An aspartate, its charged side chain set on a strand beside an isoleucine, marks this site on the target, a virion structural protein. The binder is a 64-residue minibinder that meets it with strands, loops and a helix. Every structure and binding effect described here comes from computation, and none has been measured.

Target sequence: MLHNLGTKTTVLSLLPNDVVTATGTGSAVDLAGYEGDMAVILDAEAGGAGITYACKLTEADTSGGSYTDVTDGAFTTTEANTALVEKISVNTNDLKRYIKLSVTVAGGTGAGAVSVTALASKKYGN

Starting binder: SRRIEVEPSTAETEKGERPALTFYVYRDGELLEVIPMPVAKPSGEQGEKIAELIMEAIAKLVFN

Structure prediction before any mutation:
């Protein structure tokens, strides 16, 4: 019996905290086992002179499949050499099983740390 | 009563150990969850802003 349903929060790493030098993606993250709203948090440092970061969520039915953009899954593009902290919310019921974080680096080689982390609820606690 | 506390910390990631903020989630004085969140900078103005956003998200997900 699940008496304490409020203790089922899980941290999912979509883009592990590290310096992002070039356009790329995080690893596929399996959303099976999660339900309801998911908060996705972008934490980007200034990327260096002229550098911007643009992050967005993409989704697919299989981990190695073709990923397409998640509706309303894009973060604001950072201003040049400017930090950004931003939260978006997506509903796991509206997503395909697998998601990847896509990061586009413009203006040259990035020098800022970028982290994208999701907070999701398990379908059942404990 | 509902309360979330936060402190700077470190967390293990697939890229190794990284700076983090750890959130302690209480309900009626009972600790329910300990949530370590890797962040780029856990202190200063950016650290305070990310802590607020994460705290808001946790409150919505846990205390819904």
């Amino acid at each position: 019996m699940l008496h304490n349903l409020g203790t089922k929060t899980t941290v999912l790493s979509l883009l592990p905290n590290d310096v992002v030098t070039a356009t790329g993606t995080g690893s596929a993250v399996d959303l099976a086992g999660y339900e309801g709203d998911m908060a996705v948090i972008l934490d980007a440092e200034a990327g260096g002179a002229g550098i911007t970061y643009a992050c967005k969520l993409t989704e697919a039915d299989t981990s190695g499949g073709s990923y397409t953009d998640v509706t309303d899954g894009a973060f604001t593009t950072t201003e040049a050499n400017t930090a950004l902290v931003e939260k978006i919310s997506v509903n796991t019921n509206d997503l395909k099983r697998y998601i990847k974080l896509s990061v586009t680096v413009a203006g040259g080689t990035g020098a800022g740390a970028v982290s994208v982390t999701a907070l999701a609820s398990k379908k059942y606690g404990n | 009563s509902r309360r979330i506390e936060v402190e700077p910390s470190t967390a293990e990631t697939e890229k190794g150990e990284r700076p983090a903020l750890t959130f302690y989630v209480y309900r009626d004085g009972e600790l329910l969850e300990v949530i370590p969140m890797p962040v780029a900078k856990p202190s200063g103005e950016q650290g305070e802003k990310i802590a607020e956003l994460i705290m808001e998200a946790i409150a919505k997900l846990v205390f819904n």

That aspartate is the target's Asp43, and at the outset the binder's Ala40, Gln46 and Ile50 gather around it. Below, target residues are identified as such, and all others belong to the binder. Each trial is compared with the parent sequence, the best design up to that point.

## Trial 1: K15N and P36V

If the K15N, P36V variant were built, would it bind the target better than the parent sequence? The prediction is yes.

Loop residue Lys15 forms a salt bridge with target Asp18. Asn15 gives this up but hydrogen-bonds to the backbone of target Pro16 and Asn17, a job well suited to a short amide. Strand position 36 only grazes target Val11, whether proline or valine. The new bonds are a plausible cause, though neither edit is tested alone. Both are carried forward.

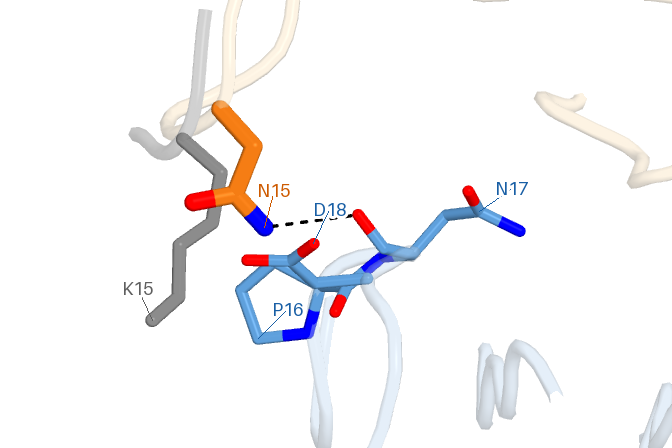
K15N beside target Pro16, Asn17 and Asp18, with the old side chain gray, the new one orange and target residues blue. Throughout, dashed lines are the polar contacts of just the one model drawn; the text goes by what most predictions agree on, which may be fewer bonds.

## Trial 2: T13Y and A57E

How would T13Y with A57E change the interaction? It is predicted to weaken it.

On the helix, Ala57 lightly touches the target, whereas Glu57 packs against target Ala39 and forms a salt bridge with target Lys87. Tyr13 adds only a glancing loop contact, and nearby Asn15 loses its backbone hydrogen bonds. That loss may outweigh the new charge pair. The parent sequence stays.

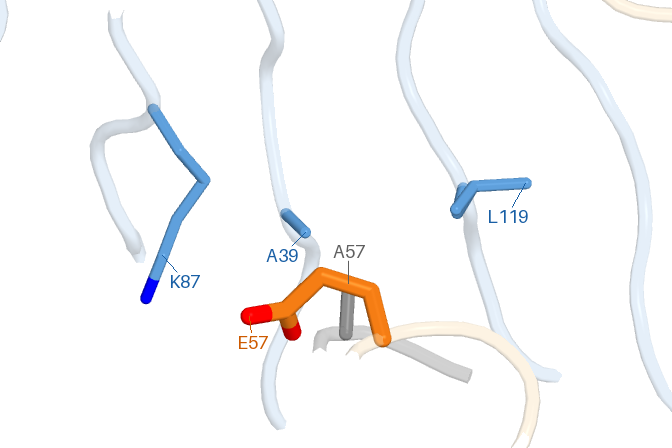
A57E with target Ala39, Lys87 and Leu119.

## Trial 3: K49E

Does K49E increase binding, decrease it or leave it unchanged? Computed binding is essentially unchanged.

Lysine and glutamate at this helix position both rest against target Val85. The contact probably uses the carbon stem they share, so reversing the charge matters little. The edit is not kept.

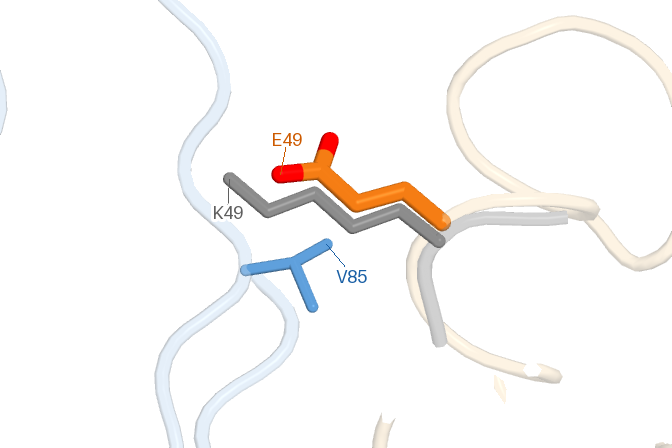
K49E next to target Val85.

## Trial 4: V34Q

Would a V34Q variant outdo the parent sequence? Probably not; the two are predicted to be even.

Val34, on the third strand, has no lasting target contact. Gln34 packs against target Leu5, and their backbones hydrogen-bond. Why this brings no gain is unclear from the contacts. Val34 remains.

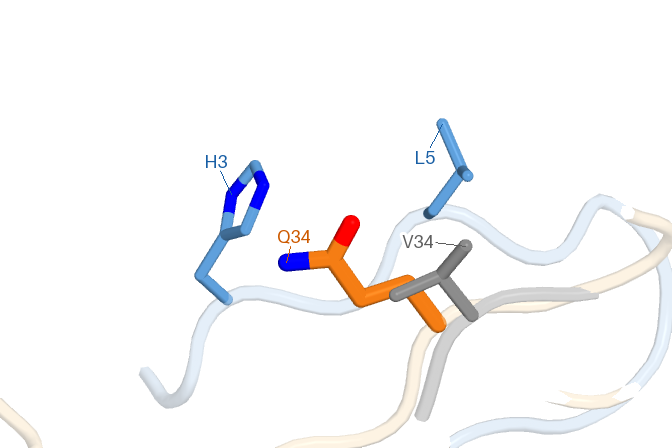
V34Q near target His3 and Leu5.

## Trial 5: E14R and P38V

What would E14R and P38V do to the interaction? They are expected to weaken it.

Arg14 leans on target Pro16 as Glu14 does. Pro38, on the third strand, merely brushes target Thr117, while Val38 packs against target Asn17 and makes a backbone hydrogen bond to target Ser115. However, Asn15 again loses its hold, which may be the greater cost. Neither edit is kept.

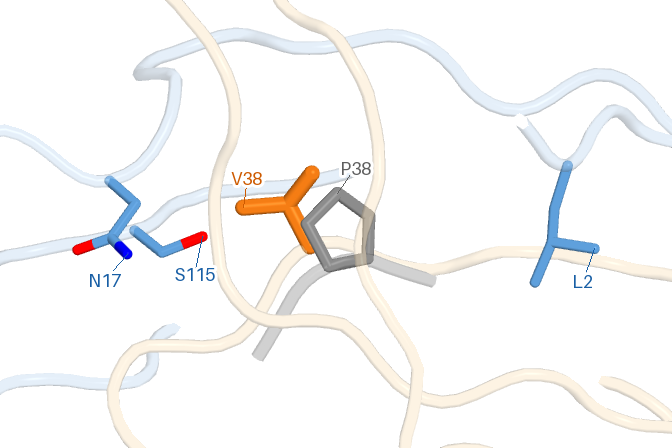
P38V with target Leu2, Asn17 and Ser115.

## Trial 6: L32G and L53G

Is binding higher, lower or the same with L32G and L53G? It is predicted to be far lower.

In the parent sequence, Leu53 lies across target Val85, Glu86 and Lys87, while Leu32 has no stable contact. The variant yields no reliable bound structure to inspect. Glycine removes packing surface and tends to destabilize strands and helices, so both the interface and the fold may suffer. Both leucines stay.

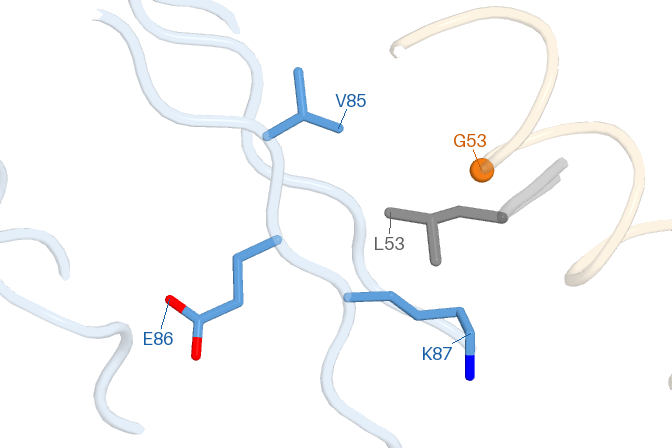
L53G opposite target Val85, Glu86 and Lys87.

## Trial 7: V36F

If V36F were made, would it bind better than the parent sequence? Probably not; it falls short in the prediction.

Phenylalanine skims target Val11 just as valine does, so the larger ring finds no extra packing. Asn15 also loses its hydrogen bond to the backbone of target Pro16, suggesting that the bulk disturbs the loop indirectly. Val36 is retained.

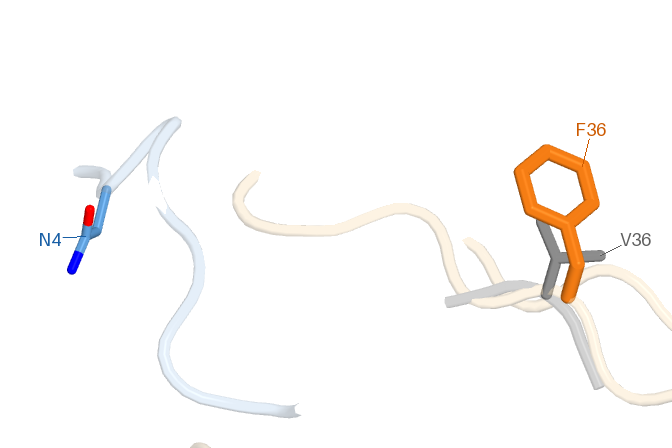
V36F with target Asn4.

## Trial 8: Q46Y and I54L

How would Q46Y with I54L alter the interaction? The modelled interaction is much weaker.

On the helix, Gln46 hydrogen-bonds to target Asp43 and packs against target Val85. Tyr46 does both and also reaches target Ala83, while Leu54 sits more fully against target Ile41 than Ile54 does. Yet Ile50 leaves target Ile41, and Asn15 loses its bond to target Pro16. The helix may be seated differently, though the contacts hardly explain so large a drop. The pair is discarded.

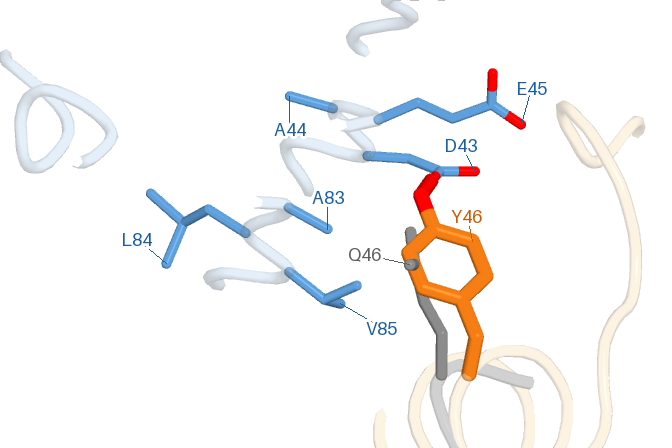
Q46Y among target Asp43, Ala83 and Val85.

## Trial 9: V34I and P38F

Do V34I and P38F raise binding, lower it or leave it alone? They lower predicted binding sharply.

Both strand residues grow with little to show for it: Ile34 just reaches target Leu5, and Phe38, like proline, only grazes target Thr117. Asn15 loses its bonds and its packing on target Asp18. Both replacements of Pro38 coincide with this loss, hinting that proline helps position the loop, but each comes with another edit. The parent sequence stands.

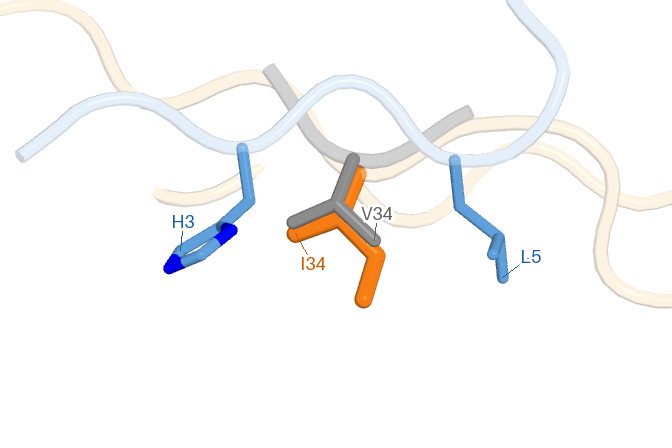
V34I near target His3 and Leu5.

## Trial 10: A40S

Would an A40S variant beat the parent sequence at binding? Most likely yes, according to the prediction.

Loop residue Ala40 makes a backbone hydrogen bond to target Asp43 and packs against target Glu45. Serine preserves both and adds a side-chain hydrogen bond to that aspartate. A hydroxyl supplies a donor for the carboxylate with very little added bulk, which probably explains the gain. Glu33 also recovers a bond to the backbone of target Thr9. A40S joins the parent sequence.

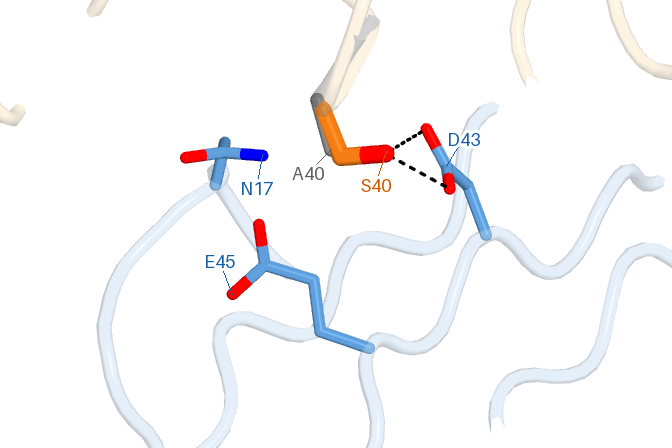
A40S with target Asn17, Asp43 and Glu45.

## Trial 11: Q46W and I58M

What happens to the interaction with Q46W and I58M? It is computed to weaken.

Trp46 spreads over target Ala83, Leu84 and Val85 but lacks glutamine's hydrogen bond to target Asp43, and Ile50 loses contact with that aspartate too. Farther along the helix, Met58 packs against target Leu119, which Ile58 scarcely reaches. The added nonpolar contact seems not to repay the losses around the aspartate. Both edits are dropped.

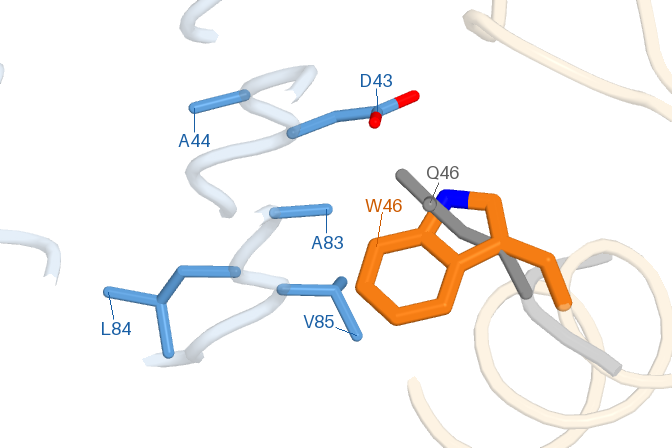
Q46W with target Asp43, Ala83, Leu84 and Val85.

## Trial 12: I35D and A57S

Is binding increased, decreased or unchanged by I35D and A57S? Predicted binding is decreased.

Ile35 packs against target Thr9, whereas Asp35 hydrogen-bonds to it. Ser57 adds a hydrogen bond to target Lys87, and Met37 loses contact with target Leu119. The strand near target Val11 and Leu119 faces a largely nonpolar surface, where a carboxylate may pay heavily for shedding water. The parent sequence is unchanged.

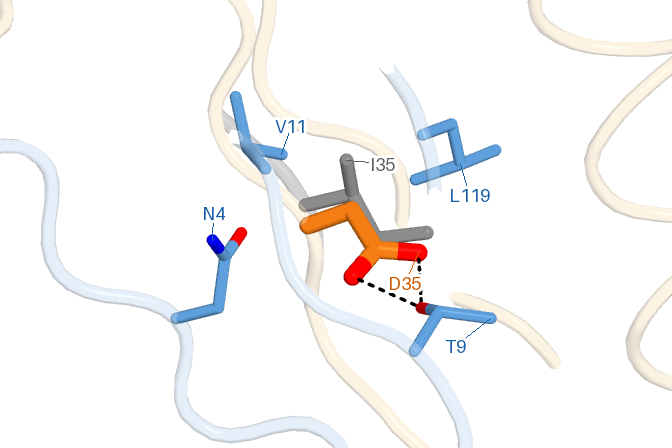
I35D with target Thr9, Val11 and Leu119.

## Trial 13: R27E and K41H

If built, would the R27E, K41H variant bind better than the parent sequence? It is predicted to do so.

Position 27, on the second strand, makes no lasting contact with either side chain. In the loop, Lys41 hardly reaches target Glu45, but His41 packs against it and hydrogen-bonds to it. The third strand also adjusts, with Ile35 replacing Met37 against target Leu119. A compact ring may present its donor more steadily than flexible lysine, although R27E could contribute indirectly. Both edits are carried forward.

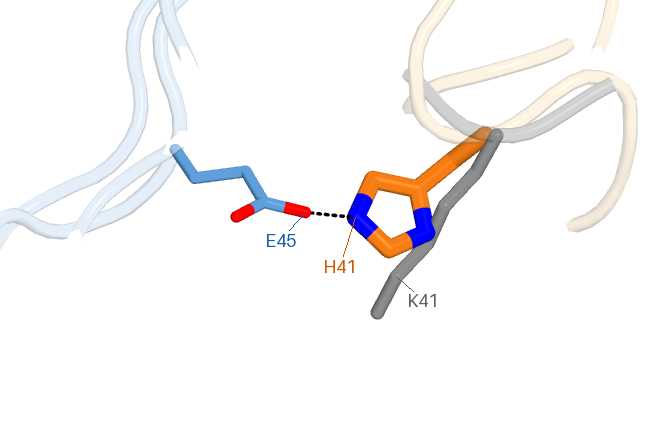
K41H beside target Glu45.

## Trial 14: K49R and L53F

How would K49R and L53F affect the interaction? They are expected to weaken it.

Arg49 packs against target Val85, which Lys49 now only brushes. Phe53 keeps leucine's contacts and extends to target Ile41, while Ile50 loses its contact there. The ring may crowd its helix neighbour, exchanging one contact for another at some cost in fit. Neither edit is adopted.

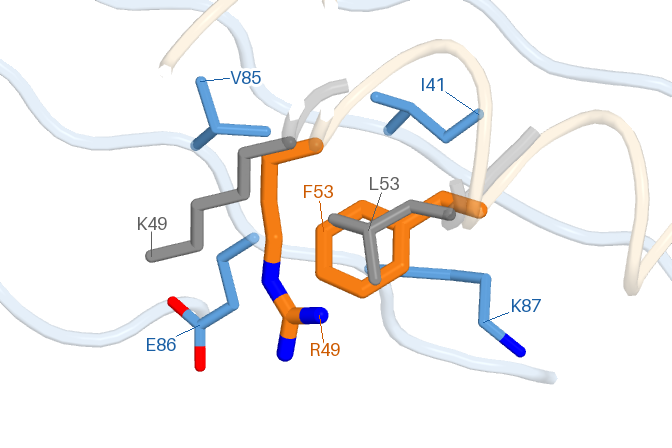
L53F and K49R with target Ile41, Val85, Glu86 and Lys87.

## Trial 15: V34M and Q46V

Does binding rise, fall or hold level with V34M and Q46V? It falls in the prediction.

Val34 now packs against target Leu5, and Met34 loses that contact. Val46, short and nonpolar, provides neither glutamine's hydrogen bond to target Asp43 nor its packing on target Val85. Arg18 also loses its salt bridge with target Asp18. Any of these losses could contribute. The parent sequence stays.

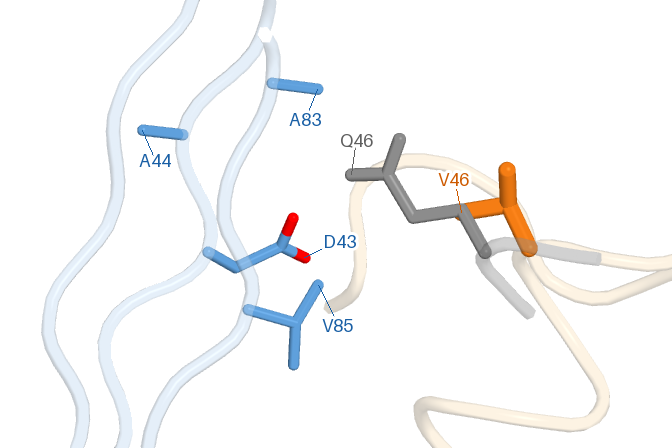
Q46V with target Asp43, Ala44, Ala83 and Val85.

## Trial 16: E33L and A57K

Would a variant carrying E33L and A57K surpass the parent sequence? Probably not; its predicted binding is far poorer.

Glu33, on the third strand, hydrogen-bonds to the backbone of target Gly6, Thr7 and Lys8, and to target Thr9. Leucine's side chain cannot make such bonds, and Lys57 would put a positive charge near target Lys87. Either could be damaging, but no dependable complex emerges to distinguish them. Both edits are rejected.

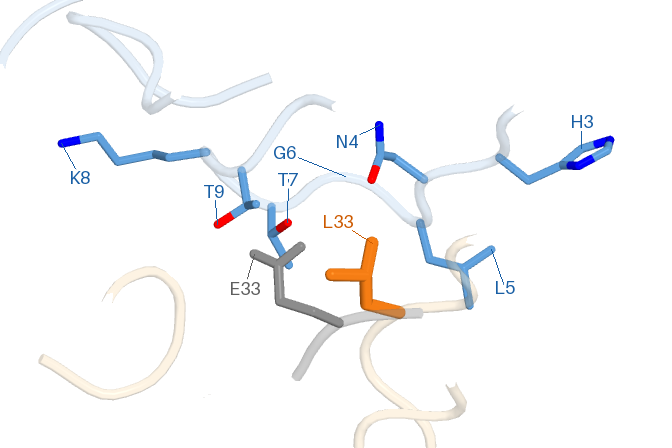
E33L beside the target segment from His3 to Thr9.

## Trial 17: L32F and E33M

What would L32F and E33M do to the interaction? They are predicted to weaken it greatly.

Phe32 packs against target Thr7, which Leu32 only skims. Met33 touches target Asn4, Thr7 and Thr9 but makes none of glutamate's hydrogen bonds, and Lys60 loses its salt bridge with target Asp37. Both nonpolar replacements of Glu33 accompany large drops, suggesting that this target loop needs a polar partner, although neither is tested alone. The pair is not kept.

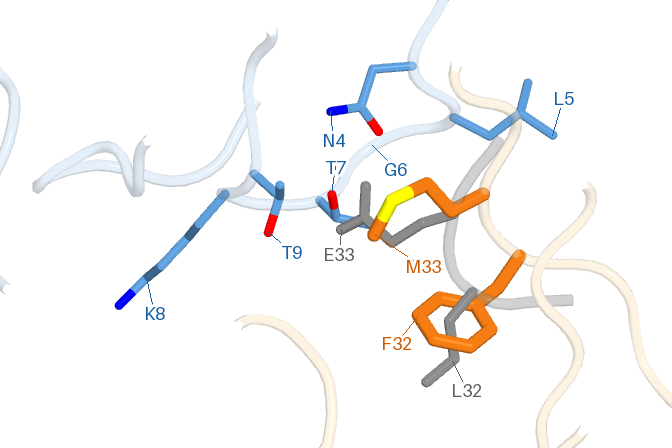
E33M and L32F beside the target segment from Asn4 to Thr9.

## Trial 18: S43K and I50A

Do S43K and I50A increase binding, decrease it or leave it unchanged? Computed binding is increased.

Loop position 43 has no persistent contact as serine or lysine. Ile50 packs against target Ile41, Asp43 and Val85, whereas Ala50 only grazes the last two. Meanwhile, Ser40 regains its side-chain hydrogen bond to target Asp43, and the backbone of Val39 bonds to target Asn17. Less bulk beside the aspartate may let the loop settle, and lysine may complement the nearby acidic target residues from a distance. The effects cannot be separated, and both edits are carried forward.

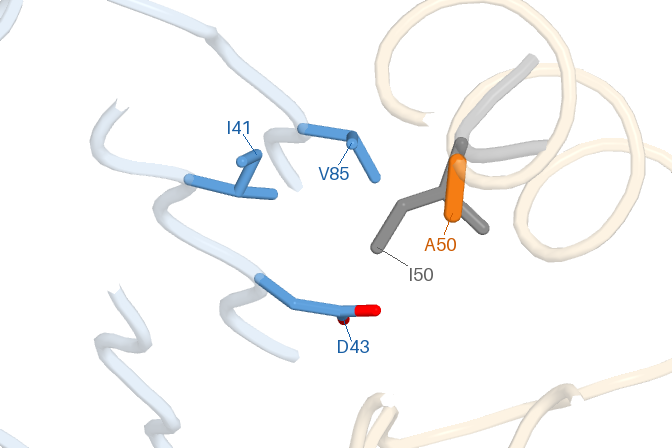
I50A opposite target Ile41, Asp43 and Val85.

## Trial 19: L31F and L53I

If the L31F, L53I variant were built, would it bind better than the parent sequence? Probably not; they are modelled as about equal.

Strand position 31 has no regular target contact either way. Ile53 keeps leucine's packing on target Val85 and Lys87 but not Glu86. Glu56 loses its salt bridge with target Lys87, while Ile58 gains packing on target Leu119, and these changes may roughly cancel. The parent sequence is retained.

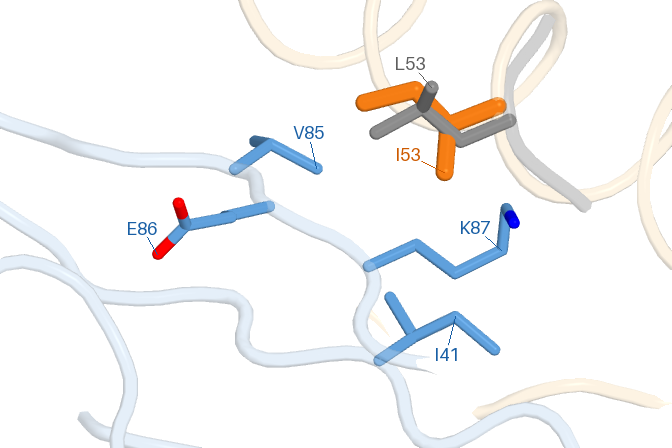
L53I with target Ile41, Val85, Glu86 and Lys87.

## What this target wants

The best design overall comes from trial 18 and carries K15N, R27E, P36V, A40S, K41H, S43K and I50A. It is predicted to bind far better than the starting design, with a confidently modelled interface.

Final binder: SRRIEVEPSTAETENGERPALTFYVYEDGELLEVIVMPVSHPKGEQGEKAAELIMEAIAKLVFN

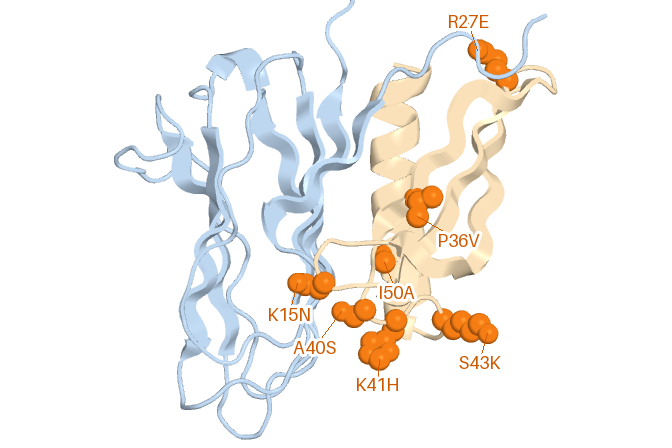
The final complex, with the target pale blue, the binder pale orange and side chains that differ from the start as orange spheres.

The predictions favor compact hydrogen-bond donors around the target's acidic residues: Ser40 and Gln46 for target Asp43, and His41 for target Glu45. Of these, only serine's benefit is shown by an isolated edit. They also favor side chains that bond to the target's loop backbone, with Asn15 and Arg18 at the stretch around target Asn17, and Glu33 at target Lys8 and Thr9.

Between these polar anchors, the favored design uses medium-sized nonpolar side chains. Ile35, Met37 and Leu61 cover target Val11, Thr117 and Leu119, while Leu53 and Ile54 meet target Val85 and Ile41. Alanine serves at positions 50 and 57, and position 49 tolerates either charge.

The predictions argue against a bulky ring at position 36. With less certainty, because the edits come in pairs, they also disfavor nonpolar residues at 33, a carboxylate at 35, glycine at 32 and 53, aromatic rings at 46 and 53, and replacing Pro38. Extra contacts often fail to improve predicted binding when the existing hydrogen bonds are lost along the way.